Biochemist: The target is an antibiotic biosynthesis monooxygenase: MIKVLIERVIAEGLEVPYEAAARNILQRAIQSPGYLFGESFIDMQRPNYRFVIVTWQNYHSWERWEQSPERRECLDAFAPLLLEEEKITLLEPL

The starting binder is an antibody Fv: VH: EVQLLESGGGLVQPGGSLRLSCAASGFTFSKYIMGWVRQAPGKGLEWVSSILPVDGVTYYADSVKGRFTISRDNSKNTLYLQMNSLRAEDTAVYYCAKNKTRRAAMQFAYWGQGTLVTVSS VL: DIQMTQSPSSLSASVGDRVTITCRASQYIDKFLNWYQQKPGKAPKLLIYSASSLQSGVPSRFSGSGSGTDFTLTISSLQPEDFATYYCQQYRSARLTFGQGTKVEIK

The predicted pose of the binder on its target:
Amino acid sequence: MIKVLIERVIAEGLEVPYEAAARNILQRAIQSPGYLFGESFIDMQRPNYRFVIVTWQNYHSWERWEQSPERRECLDAFAPLLLEEEKITLLEPL
Amino acid sequence: EVQLLESGGGLVQPGGSLRLSCAASGFTFSKYIMGWVRQAPGKGLEWVSSILPVDGVTYYADSVKGRFTISRDNSKNTLYLQMNSLRAEDTAVYYCAKNKTRRAAMQFAYWGQGTLVTVSS
Amino acid sequence: DIQMTQSPSSLSASVGDRVTITCRASQYIDKFLNWYQQKPGKAPKLLIYSASSLQSGVPSRFSGSGSGTDFTLTISSLQPEDFATYYCQQYRSARLTFGQGTKVEIK
């Protein structure tokens, strides 16, 4: 079991289209083998900073999704809404 | 080489309409944020409008909202600004601008030469 | 909207001088700020993006610094071709705003 921390920075005013696009990529990830759980967060001090923590069965399941044409298509649709490239951090239990 | 060429400026009476065009080349037009920035004679730069490569996502300055419409035709690599209900304060040079990256970081790295719009009676 | 205030509105300096232009945002904008140069009769030119990153083809005498609300454009050794008006512009919001501009004149 691994957790994937995803950090995104959006422009003020793009919240609605961002949230729609973020829901879409998450809905597509739910269909991917090895997906377990996901939660979305906002930085309490900087609301344009968004975080997603996704739990996958293992690294291979995440890697298959991460490299999929399906994920790339979703990212192409929402990348124009970000101020910077998303940051991905892979985490495992102690 | 990125090239942007504005056209459609001219003299128009208050209350009139005008459509500006910006012919683009040298990049994948459909993938980039495009914008319009204007400059009244002897004044500073004022952002007018931006269009994202995401369907239905457009933004306007309050001074033009409801009167101006930004659009793009990806098959012709052309950006448009439809200007309705023109006022004297809309008199300016209008620049077409291309974003540096495909992201919402609006960093206008490429500009056309501008087209002059004069609104007077 | 986020207001951008530049200081000074204009300045005169000699070739070789160090020139500093400031830009203040009415609210926190992180490092989401650009600097542009505009010469009379010409379109603006991007100099600095993301507060401190130098655009390709811009001479290294130009530099940007700051974050949050206070930003600075510095020309380390003013050249005759640097006669221009300089603008800051924030992009933390999709509703972009420019500073009012700073005109730099060469003595």

Where does it sit?

Structural biologist: Across the target's Ala11–Leu14 loop and the helix and loop from Asp76 to Glu85, with Val9, Pro17 and Tyr49 nearby. Antibody residues carry HC or LC, for heavy or light chain, numbered sequentially along each; all others are the target's. Every structure and binding effect here, however plausible, is computed rather than measured.

Biochemist: Take HC I33V + P53V + A104G. HC Ile33 grazes Pro80, HC Pro53 rests on it, and HC Ala104 touches Leu81 and makes backbone hydrogen bonds with Pro80 and Leu82. Better, worse or equivalent?

Structural biologist: Predicted worse. HC Val53 still meets Pro80, but HC Val33 and Val54 lose it. HC Gly104 keeps the backbone bonds without touching Leu81. Thinner hydrophobic packing may be the cost.

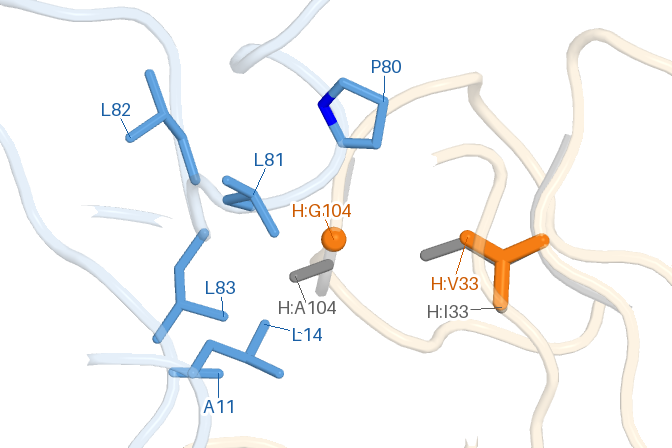
HC A104G and I33V near Pro80, Leu81 and Leu82, with old side chains gray, new ones orange and target residues blue. Each close-up shows one of several predicted models, with close polar atoms joined by dashes; the text goes by what most predictions agree on, which may be fewer bonds.

Biochemist: In HC R103Y + M106P + LC F32R, HC Arg103 starts against Glu84, salt-bridged to Glu85. HC Met106 has no stable contact, and LC Phe32 covers Val9, Leu83 and Glu84. Would this bind less well?

Structural biologist: No, it is predicted to bind better and becomes the current lead. HC Tyr103 spans Ala79, Leu82, Glu84 and Glu85. LC Arg32 keeps Leu83, pairs with Glu84 and hydrogen-bonds to Tyr49. HC Pro106 makes no stable contact, but neighbouring HC Ala105 gains a backbone bond with Leu83. Broader packing and a relocated salt bridge could both help.

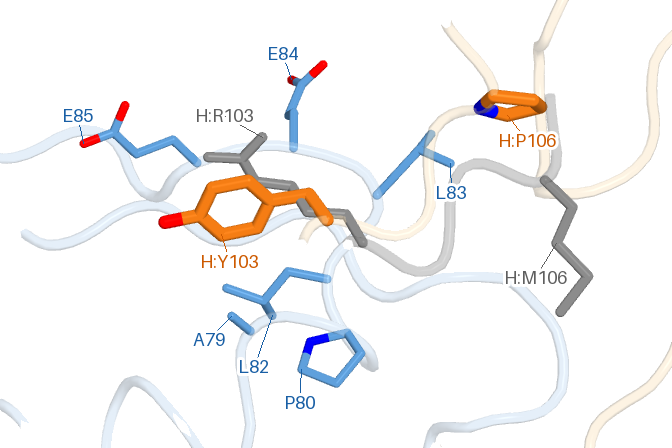
HC R103Y and M106P beside Ala79, Leu82, Glu84 and Glu85.

Biochemist: Next is HC I33A + LC R92P + A94V. Of these positions, only LC Arg92 now reaches the target, brushing Leu83. Gain or loss?

Structural biologist: A predicted gain, so all three carry forward. HC Ala33 stays clear, LC Pro92 brushes Leu83, and LC Val94 lightly meets Ala11, Glu12 and Leu83. LC Ser93 gains a hydrogen bond to the Glu12 backbone. Perhaps proline steadies that loop.

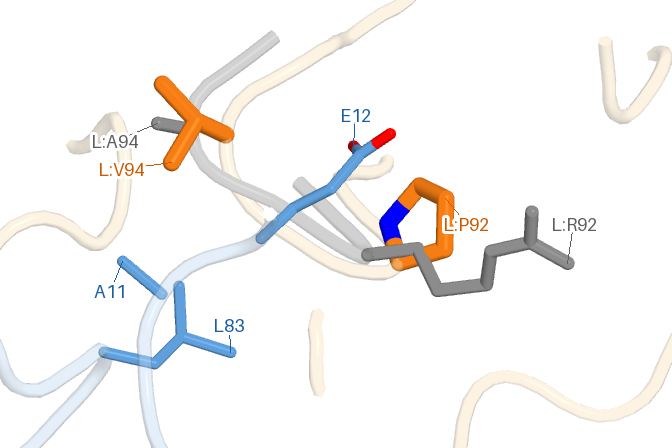
LC A94V and R92P near Ala11, Glu12 and Leu83.

Biochemist: HC G56D + R102K + Y103R alters a glycine without stable contacts, an arginine salt-bridged to Asp76, and the tyrosine spanning Ala79, Leu82, Glu84 and Glu85. Bad news?

Structural biologist: Yes, predicted binding is far worse. HC Lys102 loses the salt bridge and HC Asp56 finds no partner. HC Arg103 reaches the same four residues, but a flexible, charged chain may cover them less well than a ring.

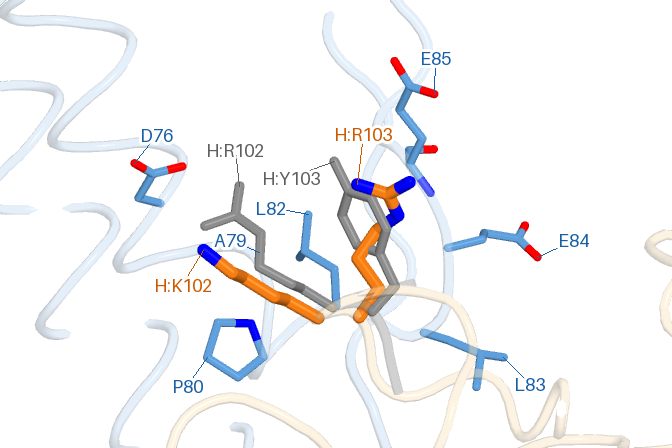
HC Y103R and R102K with Asp76, Ala79, Leu82 and Glu85.

Biochemist: Evaluate HC Y103R + A104Y + A105G. Besides that tyrosine, it replaces HC Ala104, backbone-bonded to Leu82, and HC Ala105, which bonds and packs with Leu83.

Structural biologist: A much worse binder, by prediction. HC Arg103 retains only Ala79. HC Tyr104 keeps its backbone bond but adds no packing, and HC Gly105 loses its bond. Hydrogen bonds to Glu12 and Tyr49 also vanish, suggesting wider loosening.

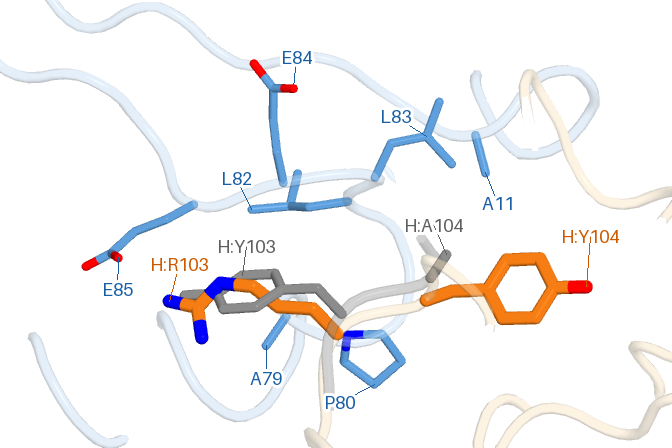
HC Y103R and A104Y along Ala79, Pro80, Leu82 and Glu84.

Biochemist: HC R102K + Y103F + LC R32P changes the Asp76 partner, the same tyrosine, and the arginine contacting Tyr49, Leu83 and Glu84. Would it bind less well than the current lead?

Structural biologist: No, about as well in the prediction, and the current lead stays. HC Phe103 keeps all four contacts, so the ring seems to matter more than the hydroxyl. HC Lys102 only skims Asp76 and LC Pro32 loses contact, though LC Asp30 picks up Tyr49. Neither salt bridge looks essential.

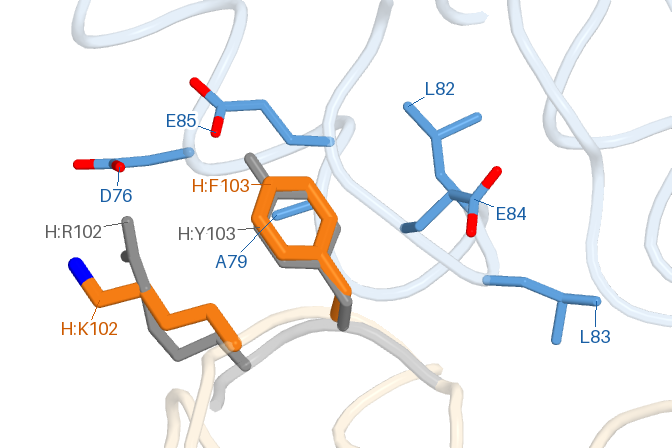
HC Y103F and R102K beside Asp76, Ala79, Leu82 and Glu84.

Biochemist: Consider HC V57I + R102H + LC V94L. HC Val57 lies on Leu14, HC Arg102 pairs with Asp76, and LC Val94 grazes Ala11, Glu12 and Leu83. Gain or loss?

Structural biologist: Seemingly a loss, as modelled. HC Ile57 keeps Leu14, HC His102 forms no salt bridge, and LC Leu94 slips off Glu12. HC Tyr59 and LC Ser93 both lose hydrogen bonds to the Glu12 backbone, possibly displaced by the added bulk.

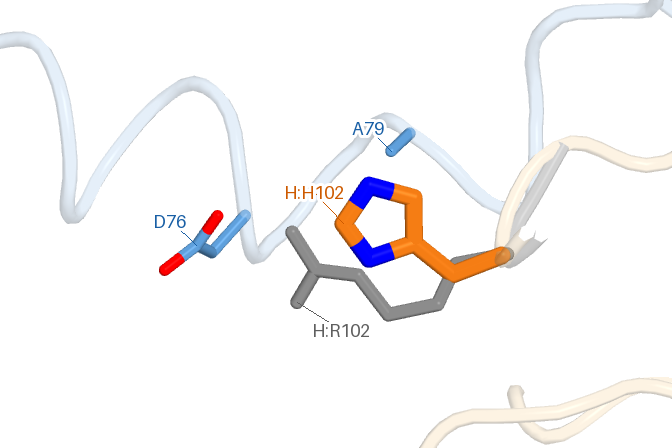
HC R102H near Asp76 and Ala79.

Biochemist: What of HC V54L + Y59N + LC R32M? HC Val54 covers Pro80 and Leu81, HC Tyr59 bonds to the Glu12 backbone, and LC Arg32 holds Tyr49, Leu83 and Glu84. Is that bad news?

Structural biologist: Yes, a large predicted drop. HC Leu54 keeps its contacts, LC Met32 retains only Leu83, and HC Asn59 appears too short to reach Glu12, which LC Ser93 also releases. Since proline at LC 32 was tolerated, I suspect the loss at Glu12.

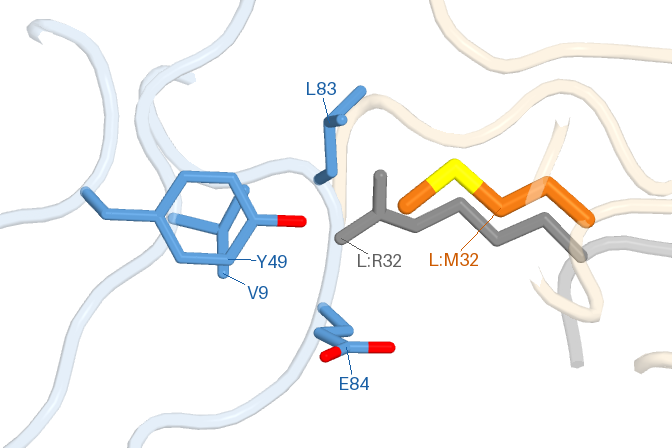
LC R32M among Val9, Tyr49, Leu83 and Glu84.

Biochemist: HC Y103N + A104P + LC R32P replaces the ring over Ala79 and Leu82, the alanine backbone-bonded to Leu82, and the Glu84 partner. Better, worse or equivalent?

Structural biologist: Predicted far worse. HC Asn103 trades packing for hydrogen bonds to the Ala79 and Leu82 backbone, and LC Pro32 again loses contact. HC Pro104 touches Ala11 and Pro80 through Leu82 but, lacking an amide hydrogen, gives up the backbone bond. The new contacts apparently cannot replace that bond and the ring.

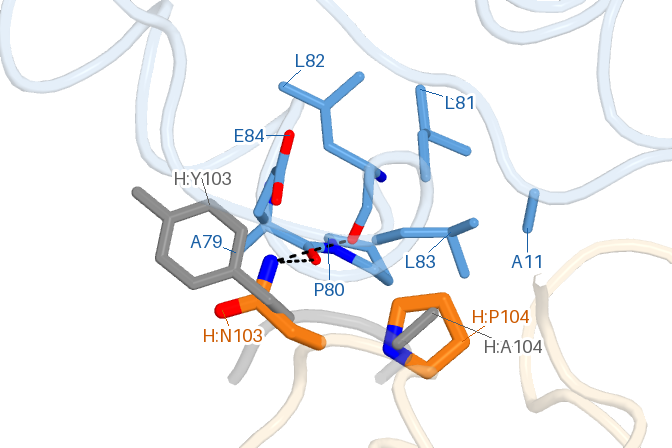
HC Y103N and A104P against Ala11, Ala79, Pro80 and Leu82.

Biochemist: Now HC V54H + A105F + LC S93V. The valine sits on Pro80 and Leu81, the alanine bonds and packs with Leu83, and the serine bonds to the Glu12 backbone. Would binding weaken?

Structural biologist: Yes, the prediction falls sharply. HC His54 exchanges Pro80 for Pro17. HC Phe105 packs against Leu83 and Glu84 but loses the backbone bond, perhaps through crowding. LC Val93 touches Glu12 and Leu83 with no hydroxyl to offer.

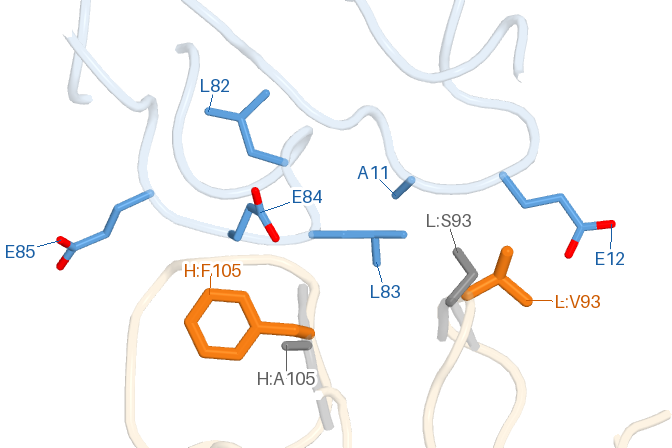
LC S93V and HC A105F near Glu12, Leu83 and Glu84.

Biochemist: In HC L52E + A104R + A105L, the original leucine skims Leu14 and Pro80, and the alanines make backbone bonds with Leu82 and Leu83. Gain or loss?

Structural biologist: A large predicted loss. HC Arg104 adds hydrogen bonds and reaches Leu14, Pro80 and Leu83, while HC Leu105 keeps its contacts. But HC Glu52 has no partner, and nearby packing against Leu14, Pro80 and Leu81 disappears. This greasy patch probably resists charges.

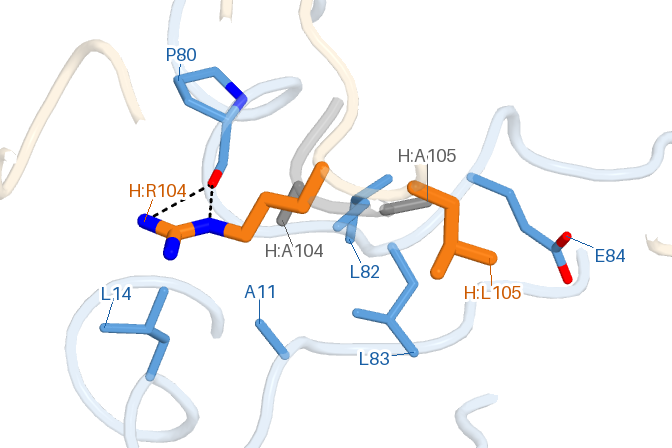
HC A104R and A105L beside Leu14, Pro80, Leu82 and Leu83.

Biochemist: HC R102N + LC R32F + P92R changes the arginines paired with Asp76 and Glu84, and the proline brushing Leu83. Bad news?

Structural biologist: Yes, it is expected to bind far worse. HC Asn102 barely reaches Asp76, LC Phe32 returns to Val9 and Glu84, and LC Arg92 skims Asn48, Tyr49 and Leu83. LC Lys31 takes over the Glu84 salt bridge, but LC Ser93 releases Glu12. Losing the proline may unsettle that loop.

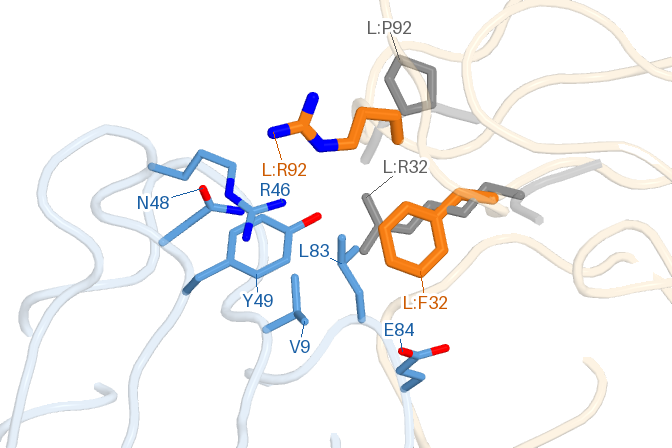
LC R32F and P92R near Val9, Tyr49, Leu83 and Glu84.

Biochemist: Evaluate HC L52T + G56N + A104M. The leucine skims Leu14 and Pro80, the glycine has no stable contact, and the alanine is backbone-bonded to Leu82.

Structural biologist: A better binder, by prediction, and now the current lead. HC Met104 packs against Ala11, Pro80 and Leu82, with backbone bonds to both Leu82 and Leu83. HC Thr52 settles on Leu14, while HC Asn56 stays clear. Flexible, uncharged methionine plausibly fills this hydrophobic space, though no substitution is isolated.

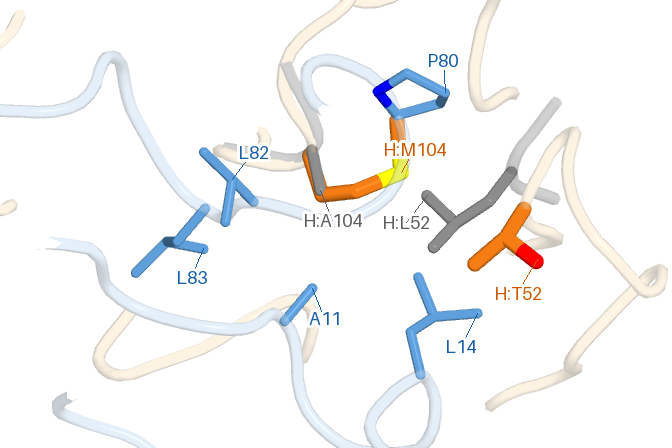
HC A104M and L52T with Ala11, Leu14, Pro80 and Leu82.

Biochemist: HC Y59N + M104K + LC Y91R replaces the tyrosine on Glu12, that methionine, and a tyrosine with no stable contact. Would this mutant bind less well?

Structural biologist: Yes, far less well by prediction. No reliable arrangement emerges, so contacts cannot explain it. It does echo earlier losses involving HC Asn59 or a charge at HC 104.

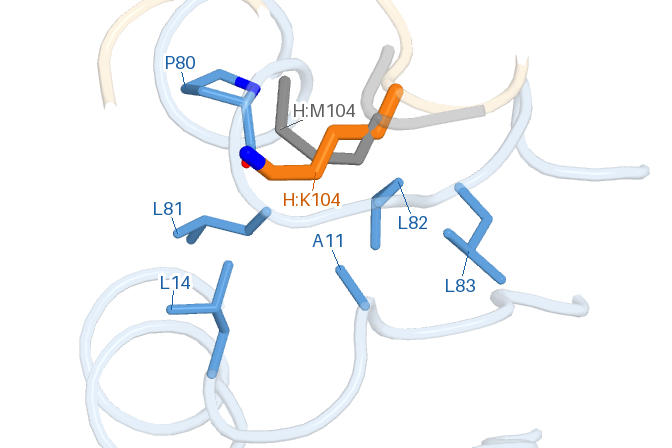
HC M104K near Ala11, Pro80, Leu82 and Leu83.

Biochemist: And HC T52L + V54I + R102S? The threonine touches Leu14, the valine Leu14, Pro17, Pro80 and Leu81, and the arginine holds Asp76 by side chain and backbone. Gain or loss?

Structural biologist: A predicted loss. HC Leu52 keeps Leu14, but HC Ile54 drops Pro17 and HC Ser102 cannot reach Asp76. Either might contribute.

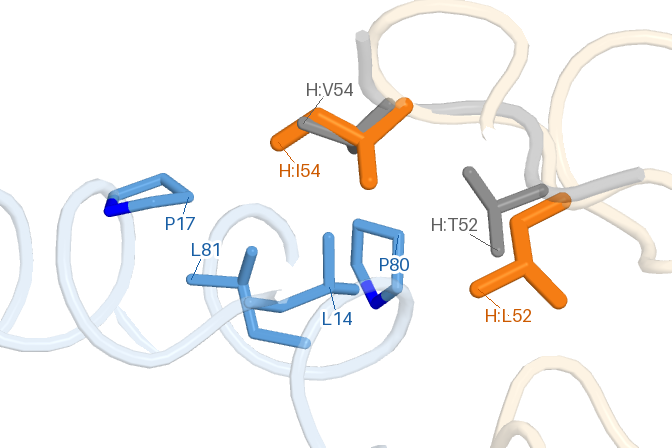
HC V54I and T52L against Leu14, Pro17, Pro80 and Leu81.

Biochemist: Which design comes out best?

Structural biologist: The one carrying HC I33A + L52T + G56N + R103Y + A104M + M106P and LC F32R + R92P + A94V. It is predicted to bind far better than the start, with a confidently modelled interface: VH: EVQLLESGGGLVQPGGSLRLSCAASGFTFSKYAMGWVRQAPGKGLEWVSSITPVDNVTYYADSVKGRFTISRDNSKNTLYLQMNSLRAEDTAVYYCAKNKTRYMAPQFAYWGQGTLVTVSS VL: DIQMTQSPSSLSASVGDRVTITCRASQYIDKRLNWYQQKPGKAPKLLIYSASSLQSGVPSRFSGSGSGTDFTLTISSLQPEDFATYYCQQYPSVRLTFGQGTKVEIK

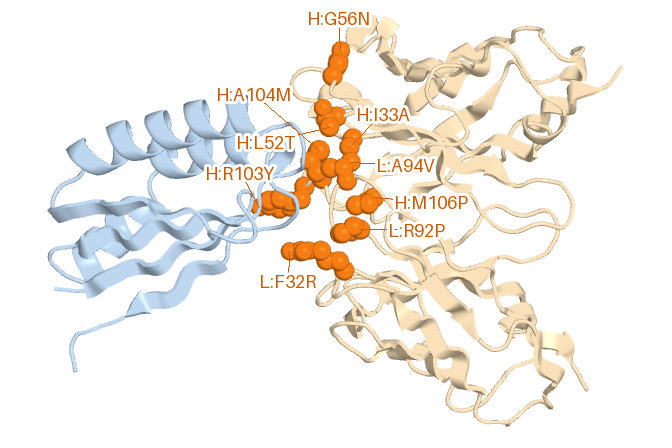
The final complex, with the target pale blue, the binder pale orange and side chains differing from the start as orange spheres.

Biochemist: So what does this target want?

Structural biologist: The predictions favor an aromatic ring at HC 103, methionine at HC 104 and alanine at HC 105, with the latter two backbone-bonded to Leu82 and Leu83. Around Leu14, Pro80 and Leu81, they favor compact, uncharged residues at HC 52, 54 and 57. The Ala11–Glu12 edge suits HC Tyr59 and LC Pro92, Ser93 and Val94. HC Arg102 and LC Arg32 complement Asp76 and Glu84, though both were replaceable in one mutant. Since the substitutions came in groups, these assignments are inferences. The predictions argue against charges in the hydrophobic patch, losing the HC 103 ring, shortening HC Tyr59, and breaking the backbone pairing with Leu82 and Leu83.